# Case study: a minibinder for a rapeseed lipid-transfer protein

The target is non-specific lipid-transfer protein 3 from Brassica napus.

Target sequence: ALSCGTVSGNLAACIGYLTQNGPVPTACCSGVTSLNNMARTTPDRQQACRCLVGAANALPTINVARAAGLPKACGVNIPYKISKTTNCNSVK

Starting binder sequence: DEGVSNETLRNMIIFLERLIRYIERVLRTGAAANDADRRSFEELLRLFRAFLRSLRRELRRRIARGEAQ

Backbone model:
Amino acid sequence: ALSCGTVSGNLAACIGYLTQNGPVPTACCSGVTSLNNMARTTPDRQQACRCLVGAANALPTINVARAAGLPKACGVNIPYKISKTTNCNSVK
Amino acid sequence: DEGVSNETLRNMIIFLERLIRYIERVLRTGAAANDADRRSFEELLRLFRAFLRSLRRELRRRIARGEAQ
């Protein structure tokens, strides 16, 4: 089962990009891609969503636009947006 | 924040723990690209540790009040 420890571990390398100016690190995009590949079922995607809502709430100074643009910057198609208040039950 | 669910609070804690571990590793291994990046990571580490302590205190408070497990 997909855990928030695994989700968070895959995304930790993105922190520099999300909190500072600069390019997206390759390790960050590798983590985003790995996470996307792991979230194969609707329950997996809903669980990943809940983990990411936690992450969004944990980073009050995060650049929201940079966070929202991360899938596109890494070439990953994510058909929904994550915010501090996303309803993860609606994720398909 | 009083508005976040217990689940969200737990997930915030998990995320911060992994972030801190990552930043500690970057600093320990000298992987920061330059002194400015190093100083930025050091500042983030201080902020995240303080925030994590605050979140853990809130979770303990909820548990003591019977509002979480």

None of these binders has been made or assayed; all structures and binding effects are predictions.

## Candidate 1: M12E

M12, on the binder's first helix, lies against target G54, N57 and A58. Replacing it with glutamate gives a large predicted loss, and the starting design remains the baseline. The candidate cannot be placed reliably on the target. A likely reason is that a carboxylate sheds water at a high cost, and this patch offers no positive charge in return.

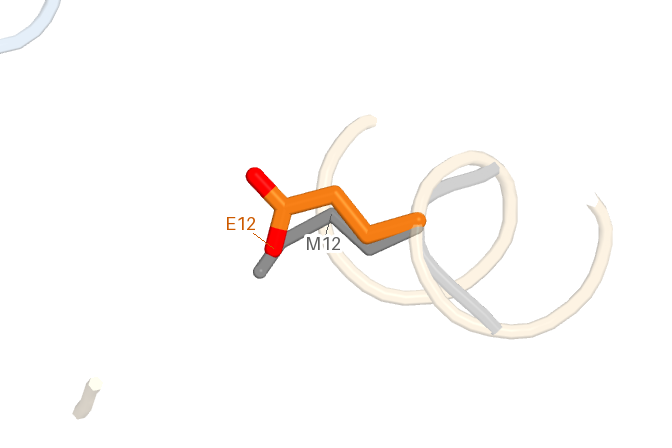
M12E, with the old binder overlaid on the new pose and the old side chain gray, the new one orange; target residues, blue in close-ups, are too distant to be drawn here. Throughout, dashed lines are the polar contacts of just the one model drawn; a bond that most other predictions lack is treated as absent in the text.

## Candidate 2: L44M

On the binder's second helix, L44 rests on target T19. With methionine here, computed binding goes up, and L44M enters the baseline. M44 touches the same threonine, so no new partner explains the gain. Its longer, more flexible chain may simply fit the surface more comfortably.

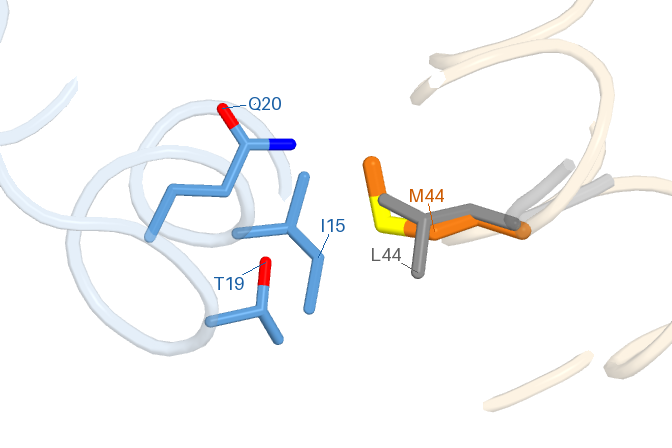
L44M beside target I15, T19 and Q20.

## Candidate 3: M44T

Threonine now replaces the binder methionine that meets target T19. The predicted effect is strongly negative, so M44 stays. No dependable bound arrangement emerges. Leucine and methionine both provide nonpolar reach, which the short, polar threonine probably cannot match.

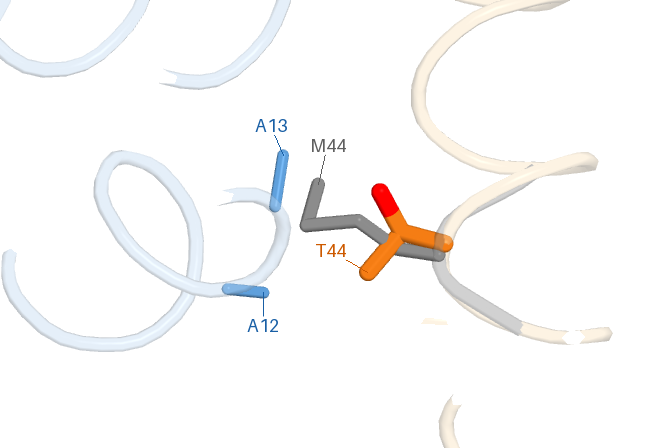
M44T, with the old binder overlaid on the new pose, near target A12 and A13.

## Candidate 4: L19T

Binder L19, in the first helix, contacts target A12 and I15. Mutation to threonine leaves computed binding about level and is not adopted. T19 of the binder keeps the I15 contact but loses A12, and binder R18 gives up its hydrogen bond to the backbone of target G5. These particular interactions appear dispensable.

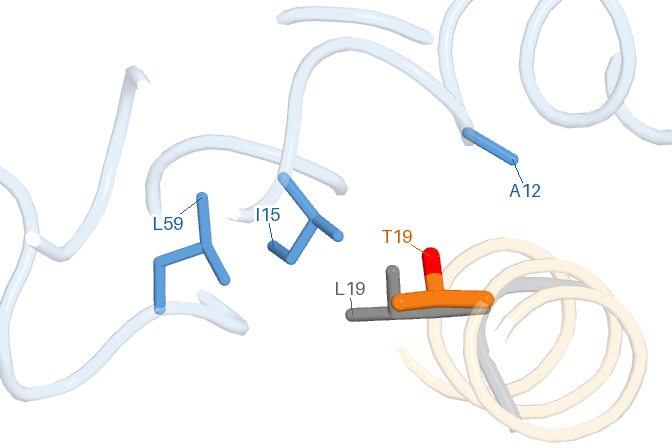
L19T among target A12, I15 and L59.

## Candidate 5: M12Y

This mutation puts tyrosine in place of binder M12, over target G54, N57 and A58. The candidate is far inferior by the score, and the baseline keeps methionine. Its position on the target is too uncertain for contacts to be read. Since both a charged and an aromatic replacement fail, the site probably favors a slender nonpolar chain that can lie close to the target helix.

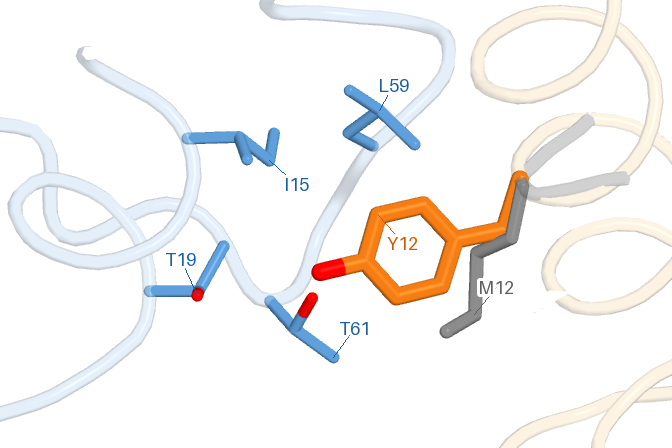
M12Y, with the old binder overlaid on the new pose, near target I15, T19, L59 and T61.

## Candidate 6: F51R

F51, on the binder's second helix, leans on target A58. Arginine at this position brings a predicted gain and is carried forward. R51 retains the A58 contact, reaches target P60, and forms hydrogen bonds to the backbone of N57 and A58. Elsewhere, binder E7 stops packing against target R50 but keeps their salt bridge.

N57 and A58 lie at the end of a target helix, where backbone carbonyls typically lack helical partners. Arginine plausibly supplies the hydrogen bond donors that phenylalanine cannot.

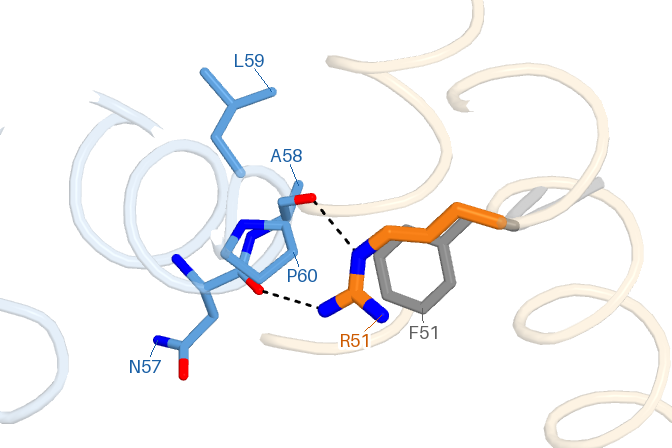
F51R beside target N57, A58, L59 and P60.

## Candidate 7: L47M

Binder L47, in the second helix, has no stable contact with the target. The predicted effect of methionine is roughly neutral, and the baseline is unchanged. M47 only grazes target T61, while binder R51 loses its packing against A58. The position seems too peripheral for this exchange to matter.

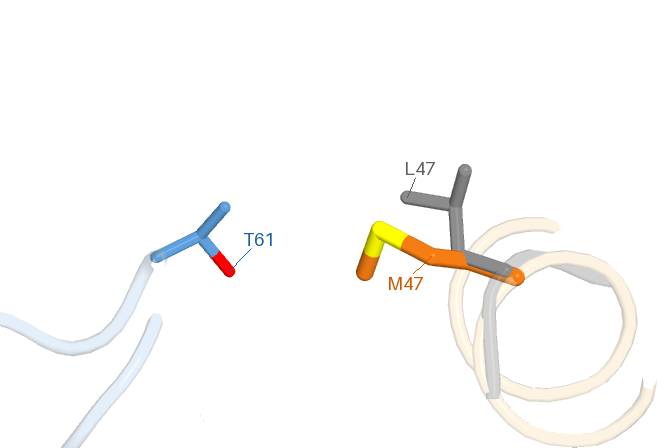
L47M near target T61.

## Candidate 8: Y22I

Y22 of the binder's first helix covers target A12, A13 and I15. The isoleucine candidate is about equal by the score, so tyrosine is retained.

I22 reaches only A12, and contacts shift elsewhere. Binder F15 gains target I15 and A58, and binder E7 again lies against R50. Meanwhile, binder N11 loses its hydrogen bond to the R50 backbone, and binder R18 and M44 lose their packing against target G5 and T19, respectively. These changes may offset one another.

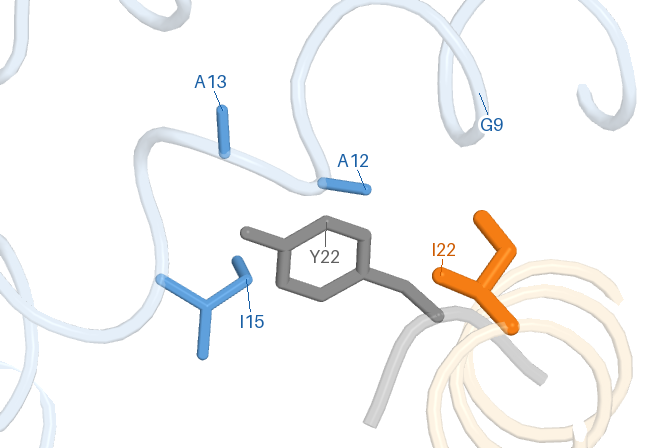
Y22I facing target G9, A12, A13 and I15.

## Candidate 9: E7D and N11Y

Two residues of the binder's first helix change together. E7 forms a salt bridge with target R50, while N11 touches target C4 and hydrogen bonds to the R50 backbone. With aspartate and tyrosine in their places, computed binding goes down sharply, and neither is kept.

D7 has no lasting target contact, and Y11 lies against C4 and R50 without the hydrogen bond. Among other shifts, binder T8 leaves target N57, and binder S40 loses a hydrogen bond to target Q20. The bulky ring may disturb a close fit, although this pair alone cannot separate the two mutations.

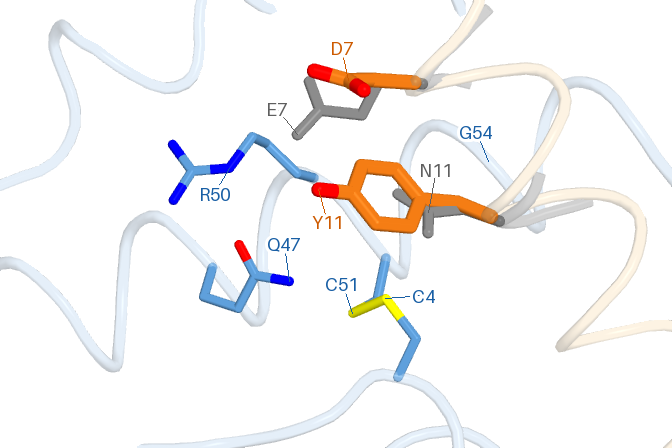
E7D and N11Y around target C4, Q47, R50, C51 and G54.

## Candidate 10: T8H and N11Y

Here N11Y is paired with histidine at binder T8, which normally rests on target N57, while N11 engages C4 and R50. The result is a large predicted loss, and the baseline stands. The modelled complex is too uncertain to interpret. Suspicion falls on the tyrosine shared with candidate 9, but T8H may also contribute.

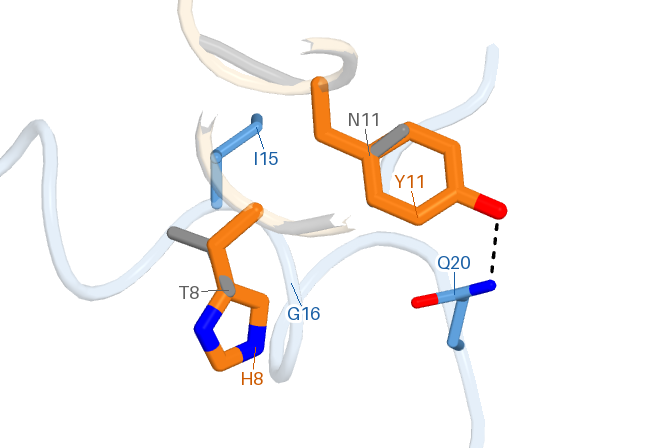
T8H and N11Y, with the old binder overlaid on the new pose, near target I15, G16 and Q20.

## Candidate 11: L47M and F48L

In the binder's second helix, F48 sits against target I15 and L59, whereas L47 has no regular partner. Combining L47M with F48L makes little difference to computed binding, and the pair is set aside.

M47 makes no steady contact, and L48 merely brushes L59. However, binder M44 now reaches target I15, and binder F41 meets target G16. Since L47M alone is neutral, leucine appears tolerated at position 48, perhaps because its neighbors compensate.

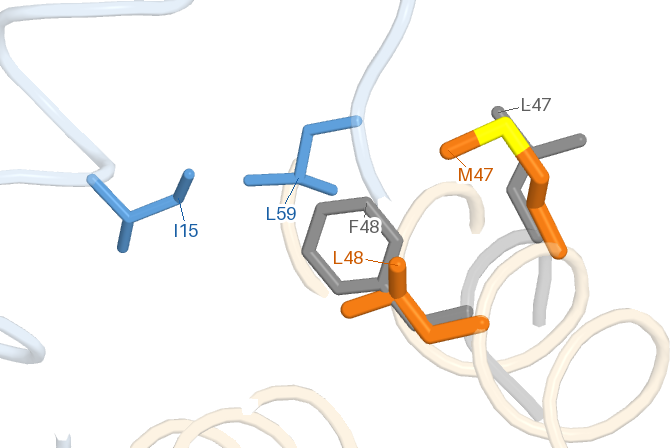
L47M and F48L beside target I15 and L59.

## Candidate 12: I14A and F48Y

Binder I14, which touches target C4 from the first helix, shrinks to alanine, and binder F48 acquires a hydroxyl beside target I15 and L59. By the score this candidate is markedly inferior, so both mutations are dropped.

A14 only skims target C4 and S8. Y48 preserves the ring's contacts and adds a hydrogen bond to target T61. Binder N11 loses its bond to the R50 backbone, and binder S40 switches from target Q20 to N21. Lost packing at C4, the cost of burying a hydroxyl, or both could be responsible. A new hydrogen bond does not guarantee a predicted gain.

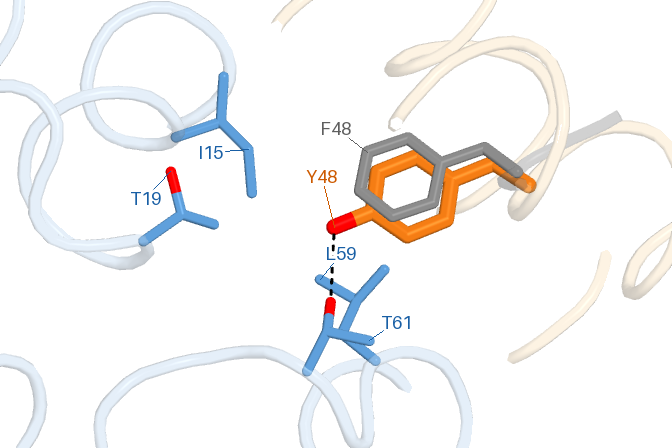
F48Y among target I15, T19, L59 and T61.

## Candidate 13: L16N and R51L

Binder L16, on the first helix, contacts target A58. Binder R51 touches A58 and P60 and bonds to the backbone of N57 and A58. Changing them to asparagine and leucine has a strongly negative predicted effect, and the baseline keeps both residues. No trustworthy pose is found. Asparagine makes a nonpolar contact polar, and leucine removes the side-chain donors, so either could account for the loss.

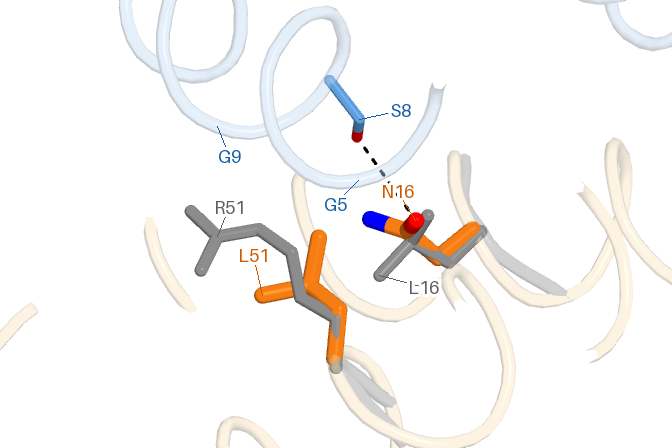
L16N and R51L, with the old binder overlaid on the new pose, near target G5, S8 and G9.

## Candidate 14: R18V and M44L

Binder R18, in the first helix, lies along target G5 and S8 and hydrogen bonds to the G5 backbone. It becomes valine, while binder M44, against target T19, returns to leucine. Computed binding goes up, and both mutations join the baseline.

V18 touches only S8, and L44 still meets T19. Binder S40 loses its bond to target Q20, and R51 its packing against A58, so the contacts do not explain the gain. Because leucine was inferior to methionine in candidate 2, R18V is the likelier source, though it is never tested alone. A compact, uncharged residue may be cheaper to immobilize against this glycine-rich stretch.

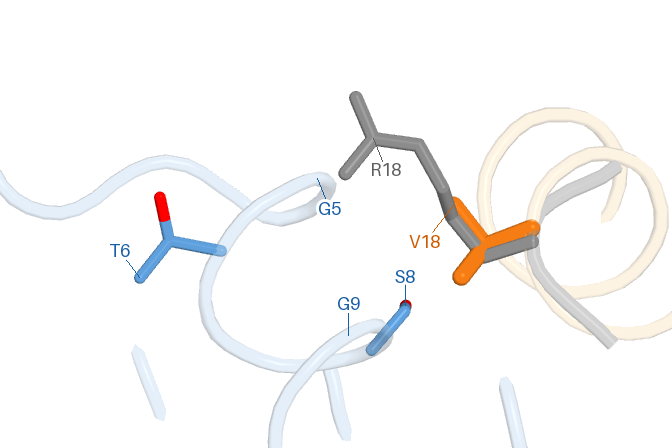
R18V facing target G5, T6, S8 and G9.

## Candidate 15: E7D

Binder E7, the salt-bridge partner of target R50, is shortened to aspartate on its own. There is no appreciable predicted gain or loss, and the baseline retains glutamate. D7 loses steady contact with the target, and binder N11 loses its hydrogen bond to the R50 backbone. Neither interaction seems essential. Although the baseline differs, this points to N11Y as the main liability in candidate 9, probably through its bulk.

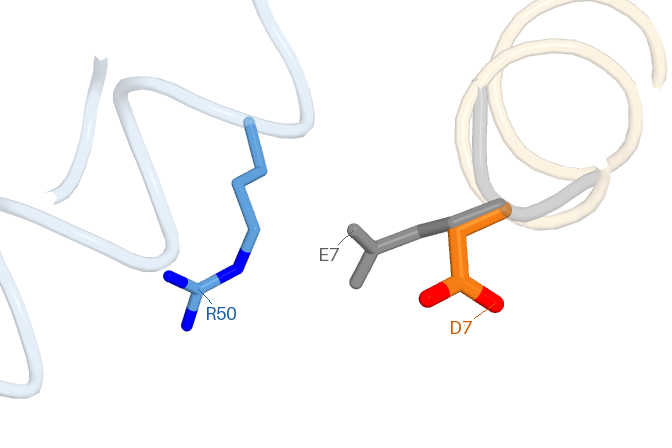
E7D near target R50.

## The resulting design: R18V and F51R

Candidate 14 is the best design overall. It differs from the start by R18V and F51R, is far superior to it by the score, and has a confidently predicted interface.

Final binder sequence: DEGVSNETLRNMIIFLEVLIRYIERVLRTGAAANDADRRSFEELLRLFRARLRSLRRELRRRIARGEAQ

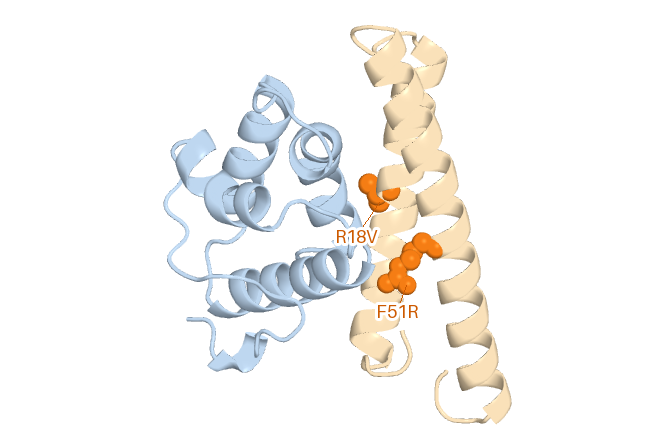
The final complex, with the target pale blue, the binder pale orange, and the side chains introduced by R18V and F51R as orange spheres.

## What the predictions favor

The predictions favor a largely nonpolar binder face. On the first helix, M12 and L16 cover the region around target A58, I14 meets C4, and F15 lies against S8, A55 and L59. F15 is never varied, and I14 and L16 change only in pairs, so their individual importance is uncertain. On the second helix, position 44 wants methionine or leucine against target T19, and F48 covers I15 and L59, with leucine apparently tolerated.

The best-supported polar feature is arginine at binder position 51, donating hydrogen bonds to the backbone of target N57 and A58. Valine is probably preferable to arginine at position 18. Binder positions 7, 19, 22 and 47 accept the single mutations tried, without predicted benefit.

The predictions argue most directly against glutamate or tyrosine at position 12 and threonine at position 44. Paired mutations also caution against a bulky ring at position 11, I14A with F48Y, and L16N with R51L.